The target is a DUF1858 domain-containing protein from Vagococcus.

Target sequence: MIKISKEATVFDLIETYPKIKDILIELGLNGVENPLMLRTAGKKMTVFKGAKMKKIPWDDVVNKFQENGIIFEEEAE

Starting minibinder: PTLRDQVLDFIRENEPILVEKMFWWQAMDQAEKVARALVARKHAGSGATPGEKEAEQERLLLAAAELLLERRDEKLARDQ

Structure prediction before any mutation:
């Protein structure tokens, strides 16, 4: 099971785990298909913020990632 | 004025549309069009390679993304 941070940028996530790009496209976050946008806007965007802006329920995001063996870490103190 | 200044001024001059009414990704799409046009105009008939032009466009768009995000965070704070 791969663990990712909610604070990681879309660019870093896709660079590390290329399959995340396909997951985001399936969720409706299609901007990641543009390589220039990924290298620019994607370096400022997180999955959480992108989903919030597109009004995608977080549960749908979590479920889609979990289907692909990925979970979001919660910040612990 | 630098190309960076021109891109950022475009955003500042159109902030009500780009920040308040437009989706983040749509606003970035508008900034990309401006950046491409500015880079193309600066290097018309020049010695800049396609890779150098793309790198300059990328730097301009990174600056644009920072400003747009900063403005959206400020708007969110005002709107509660």
């Amino acid at each position: 099971m791969i663990k990712i941070s909610k604070e990681a940028t879309v660019f870093d996530l896709i660079e590390t785990y290329p399959k995340i790009k396909d997951i985001l496209i399936e969720l409706g976050l299609n901007g990641v298909e543009n390589p220039l946008m990924l290298r620019t806007a994607g370096k400022k965007m997180t999955v959480f913020k992108g989903a919030k802006m597109k009004k995608i329920p977080w549960d749908d995001v979590v479920n889609k990632f979990q289907e692909n063996g990925i979970i979001f870490e919660e910040e612990a103190e | 004025p630098t190309l960076r200044d021109q891109v950022l001024d475009f955003i500042r001059e159109n902030e009500p549309i780009l920040v308040e009414k437009m989706f983040w990704w749509q606003a970035m799409d508008q900034a990309e069009k401006v950046a491409r046009a500015l880079v193309a105009r600066k290097h018309a008939g020049s010695g800049a390679t396609p890779g150098e032009k793309e790198a300059e466009q990328e730097r301009l768009l990174l600056a644009a993304a920072e400003l747009l995000l900063e403005r959206r965070d400020e708007k969110l704070a005002r709107d509660q």

Every structure and effect on binding described here was computed, not measured in an experiment.

## Candidate 1: E54K and L61M

On binder helix 3, E54 formed a salt bridge with target R39, and L61 lay against target L36 and T40. With E54K and L61M, predicted binding suffered, so the starting design remained the current lead. No reliable pose emerged. Lysine may have repelled R39, but neither change was tested alone.

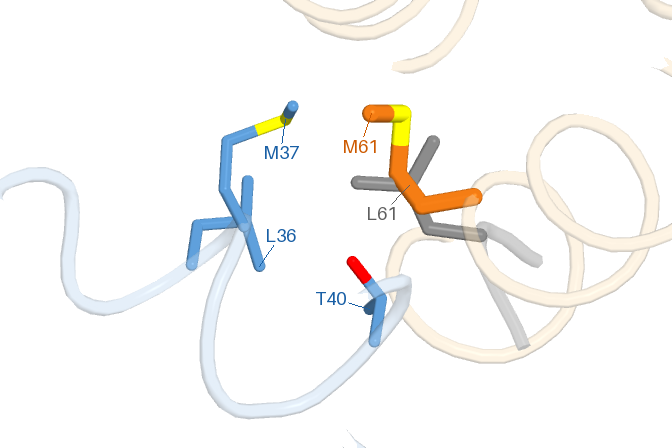
L61M near target L36, M37 and T40, with the old side chain gray, the new one orange and target residues blue. The close-ups each come from a single predicted structure, whose polar contacts are dashed; the description keeps to bonds found in a majority of the models.

## Candidate 2: M28I

M28, on binder helix 2, rested on target A41. When M28I was applied, contact with the target was expected to weaken. The binder could not be placed with confidence; perhaps branched isoleucine fitted less easily than flexible methionine.

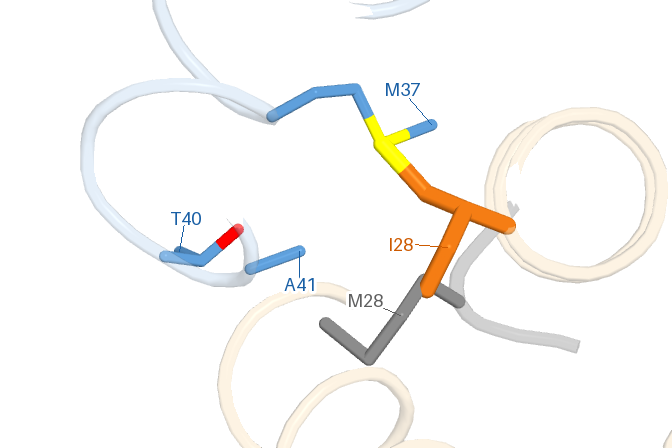
M28I near target M37, T40 and A41.

## Candidate 3: E66W

E66, on binder helix 3, had no consistent target partner. The E66W variant was predicted to bind worse. Its pose was uncertain, leaving no contacts to explain the loss.

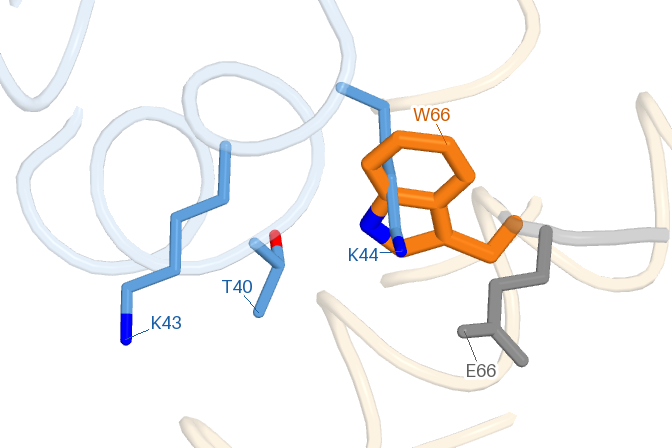
E66W overlaid on the earlier pose, with target T40, K43 and K44.

## Candidate 4: E32M

E32, on binder helix 2, leaned against target L36 and M37. In the E32M variant, the binder's modelled hold was essentially unchanged, and E32 stayed. Methionine met the same two residues, suggesting that this packing did not require a charge.

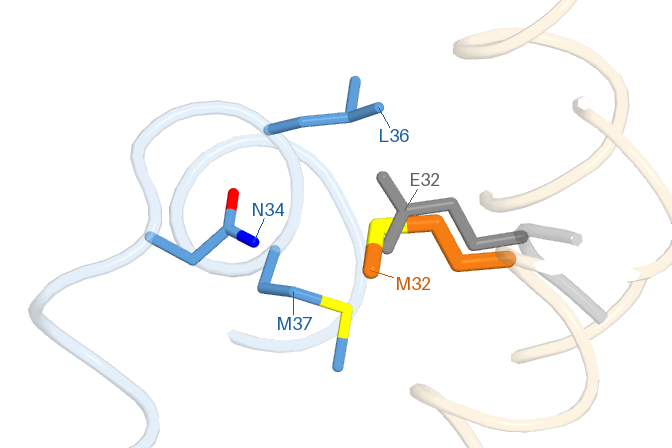
E32M beside target N34, L36 and M37.

## Candidate 5: R36V

R36, on binder helix 2, only grazed target L36. With R36V, predicted binding was about the same, and the change was not kept. Valine made no lasting contact, so arginine's light touch probably mattered little.

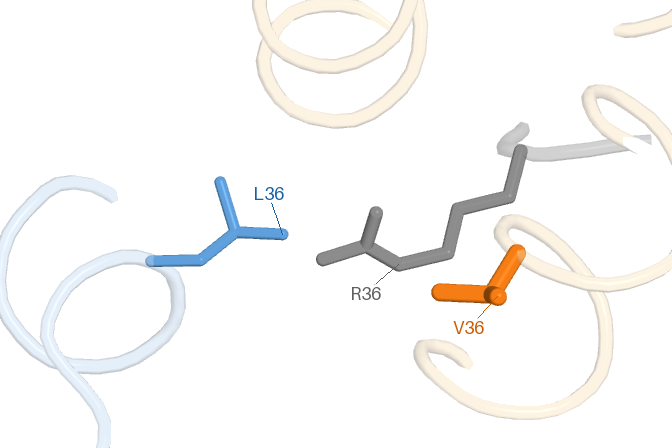
Binder change R36V near target L36.

## Candidate 6: E66M

Binder E66, still without a steady contact, next became methionine. With this change applied, the interaction was expected to weaken. Again there was no dependable pose, and the cause remained unclear.

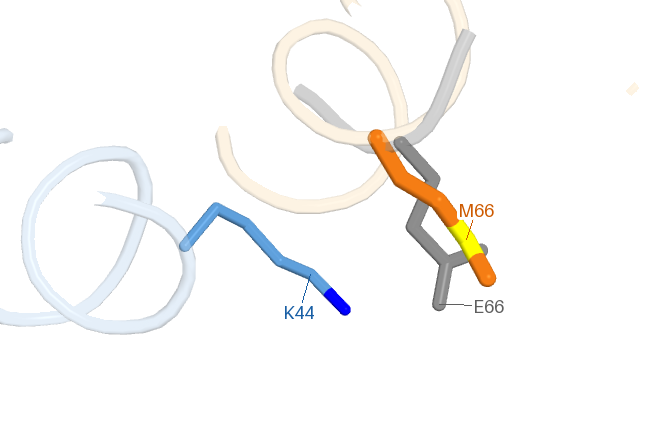
E66M overlaid on the earlier pose, with target K44.

## Candidate 7: R72F

R72, on binder helix 3, did not consistently reach the target. The R72F variant was predicted to bind better and became the current lead. F72 settled on target M53, as did binder L76, while binder F23 lost that contact. An aromatic ring likely suited the nonpolar methionine better than charged arginine had.

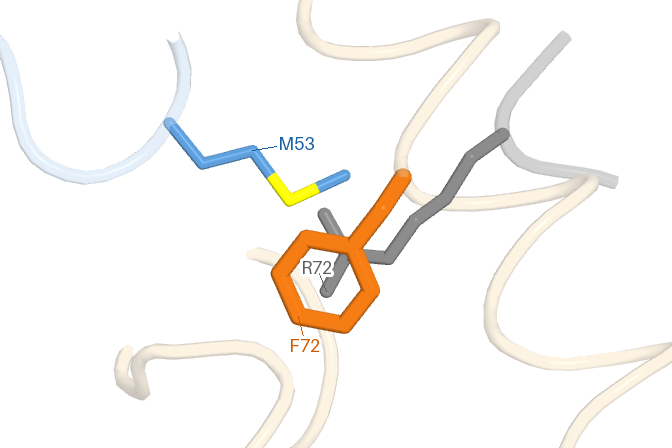
R72F beside target M53.

## Candidate 8: W24Y

W24, on binder helix 2, touched target A41, M45 and M53. In the W24Y variant, the computed hold was stronger, and the change was carried forward. Tyrosine kept all three partners, while binder E58 gained packing against target R39, and binder A65 against target A41. The smaller ring may have let helix 3 sit closer.

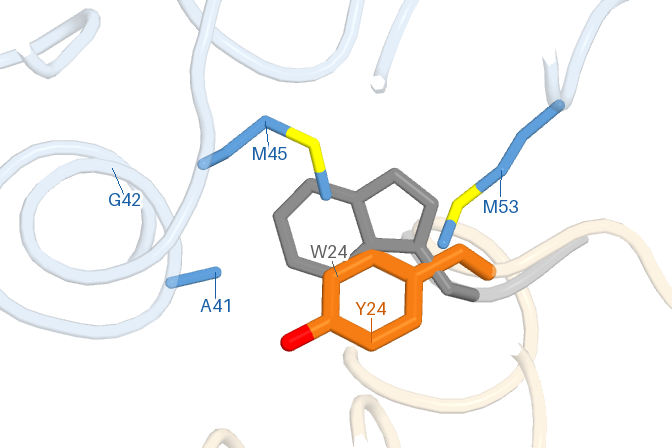
W24Y among target A41, G42, M45 and M53.

## Candidate 9: D29R

D29, on binder helix 2, brushed target M37. As for D29R, predicted binding was largely unaffected, and the current lead stood. Arginine packed against M37, and binder W25 reached target V32. However, binder Y24 left target M53, binder M28 left target M37, and binder E32 lost a hydrogen bond to target N34. Gains and losses plausibly cancelled.

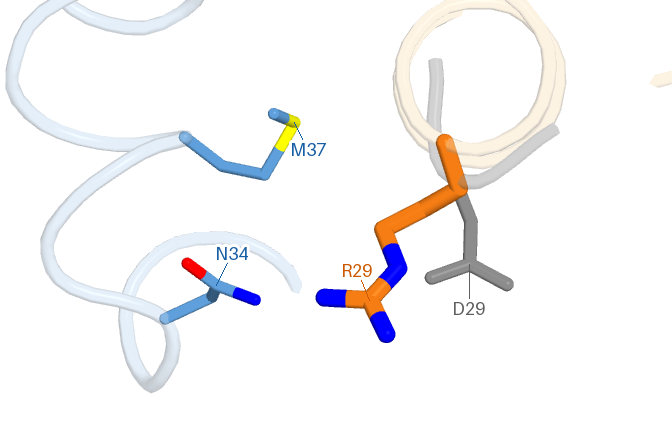
D29R near target N34 and M37.

## Candidate 10: E54W and A65S

On binder helix 3, E54 paired with target R39, and A65 touched target A41. When E54W and A65S were applied, binding was expected to weaken, and both were dropped. Tryptophan traded the salt bridge for packing against target P35 and L36, serine still met A41, and binder E66 gained a salt bridge to target K44. Either the lost charge pair or serine's polarity could have been responsible.

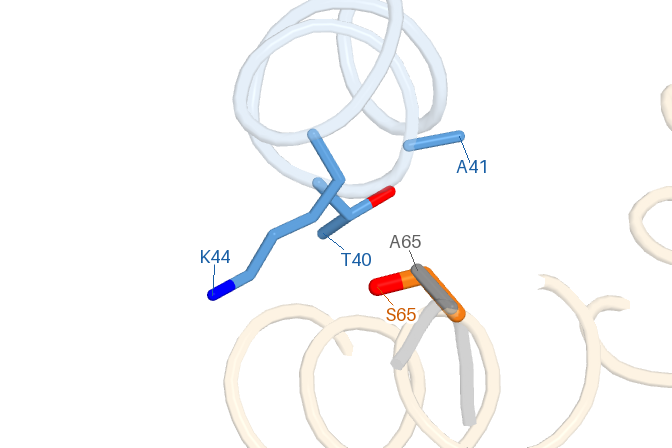
A65S near target T40, A41 and K44.

## Candidate 11: F23D and L69A

Binder loop residue F23 lay against target K54, and L69, on helix 3, against target K44. For the double variant, the interface was predicted to bind better, making it the current lead. D23 formed a salt bridge with K54, while A69 still touched K44. Binder Y24 gained a hydrogen bond to the target A41 backbone, and binder W25 reached target V32; binder E32 lost its bond to target N34, and binder A65 its packing on A41. Charge pairing probably helped, although the two changes were not separated.

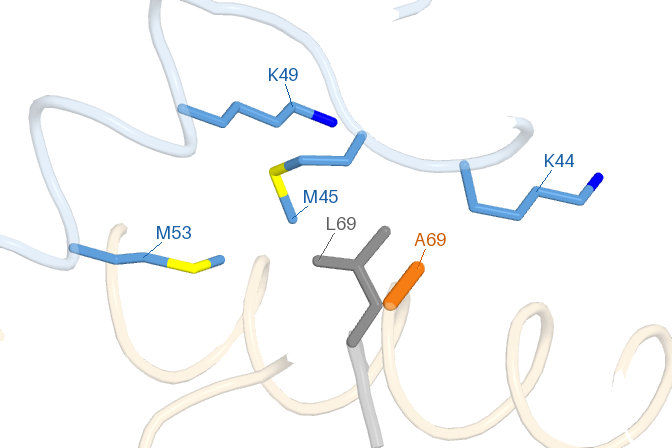
L69A near target K44, M45, K49 and M53.

## Candidate 12: L62W

L62, on binder helix 3, rested on target T40. In the L62W variant, the modelled hold was weaker, so leucine stayed. Tryptophan spread across target T40, K43 and K44, and other contacts appeared, but binder Y24 lost its hydrogen bond to target A41. The bulky ring may have shifted the fit, broadening contact without improving it.

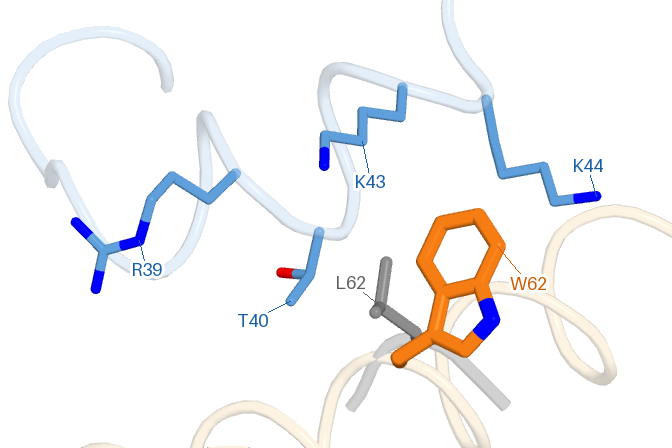
L62W beside target R39, T40, K43 and K44.

## Candidate 13: P16K

P16, on binder helix 1, sat away from the target. P16K left predicted binding about the same and was not adopted. Binder E32 slipped off target L36, but lysine itself found no partner, which likely explained the indifference.

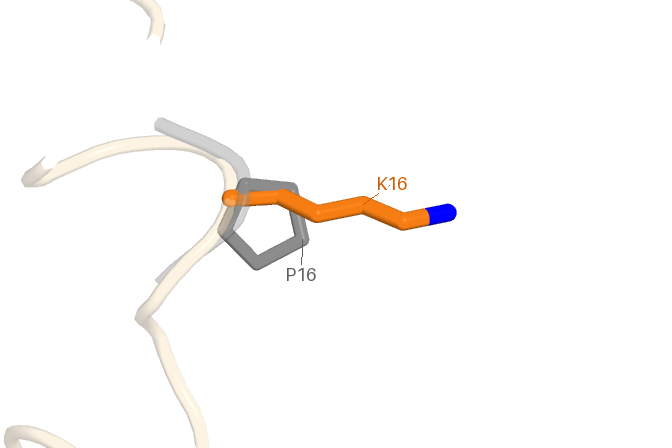
P16K, with no target residue near enough to draw.

## Candidate 14: D23V

Binder D23 held the loop's salt bridge to target K54. When D23V was applied, binding was expected to weaken sharply, and aspartate was retained. Valine had no stable contact, and binder M22 took up packing on target M53 as binder L76 lost it. This single change suggested that the charge pair was important.

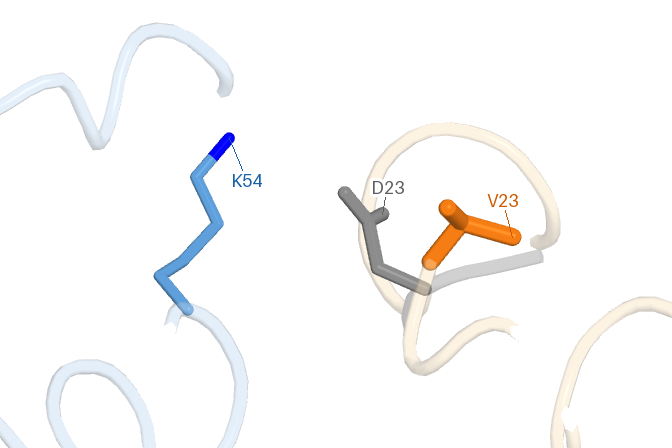
D23V near target K54.

## Candidate 15: D29Y and Q80F

Binder D29 skimmed target M37, and the binder's last residue, Q80, scarcely reached target K52. The variant with D29Y and Q80F was predicted to bind worse and was set aside. F80 packed against K52, Y29 remained peripheral, and binder E32 lost target L36. That same loss had been harmless with P16K, so the contacts offered no clear explanation.

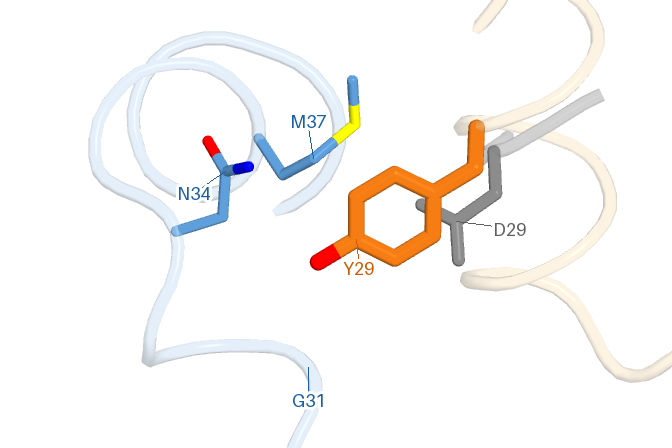
D29Y near target G31, N34 and M37.

## Candidate 16: E66A

In the current lead, binder E66 lightly touched target K44. In the E66A variant, the computed hold was much the same, and E66 stayed. Alanine also grazed K44. The earlier losses here may therefore have reflected large nonpolar side chains more than a missing charge, though they arose in a different lead.

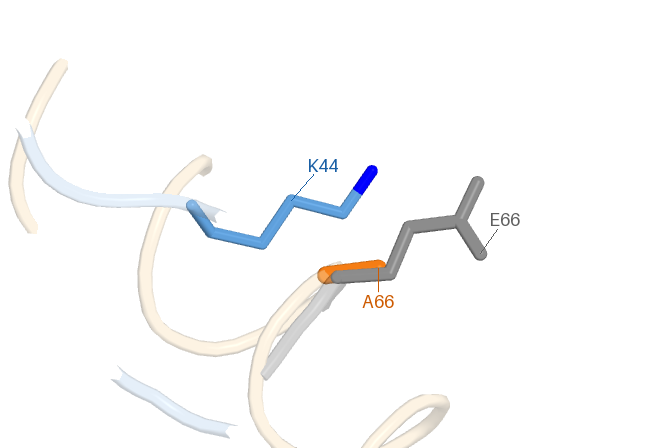
E66A near target K44.

## Candidate 17: E32I and A65I

Binder E32 lay against target L36 and M37, while binder A65 just brushed target T40, A41 and K44. With E32I and A65I, predicted binding suffered greatly, and neither was kept. I32 retained both partners and I65 pressed against all three neighbours, but binder E58 lost target L36. Crowding at position 65 was a plausible cause, although branching at position 32 could also have hurt.

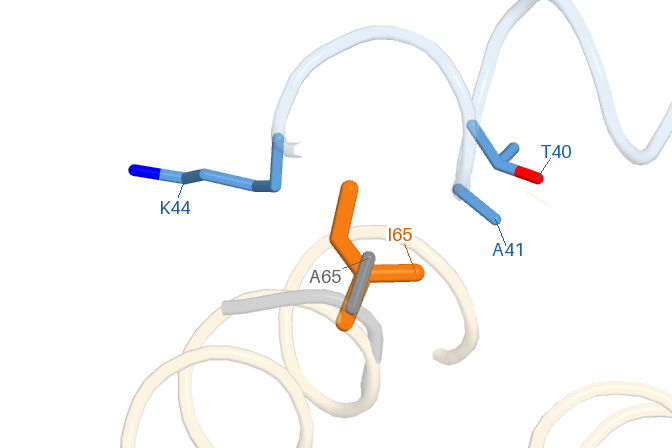
A65I beside target T40, A41 and K44.

## What the predictions favor

The best design carried F23D, W24Y, L69A and R72F. It had a confidently modelled interface and was predicted to bind far better than the start.

Final sequence: PTLRDQVLDFIRENEPILVEKMDYWQAMDQAEKVARALVARKHAGSGATPGEKEAEQERLLLAAAELLAERFDEKLARDQ

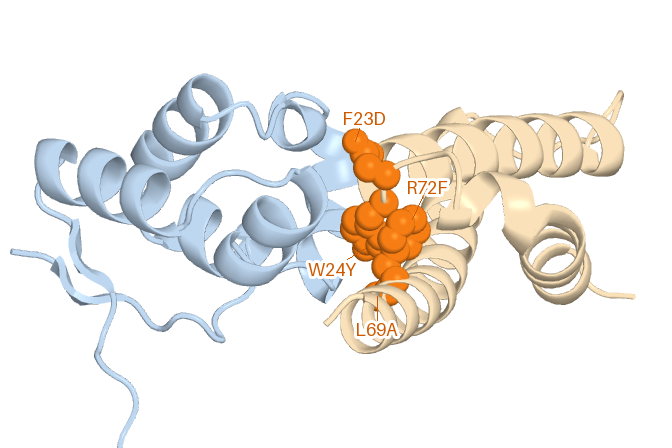
The final complex, with the target pale blue, the binder pale orange and changed side chains as orange spheres.

The predictions favor a nonpolar centre bordered by acidic residues. On binder helix 2, Y24, W25 and M28 cover the target patch around M37, A41 and M45, with tyrosine preferred to tryptophan at 24. Position 32 accepts glutamate or methionine. On helix 3, L61 and L62 cover target L36 and T40, aromatic F72 joins L76 on target M53, and alanine suffices at 69. Binder D23, E58 and D73 pair with target K54, R39 and K49 respectively, with the strongest evidence for D23.

The predictions disfavor replacing the binder's acid at 23 with valine, as well as isoleucine at 28, tryptophan at 62 and large nonpolar residues at 66. Replacing binder E54 or enlarging A65 also looks risky, though these were tested only alongside other changes. Added contacts alone do not reliably improve predicted binding.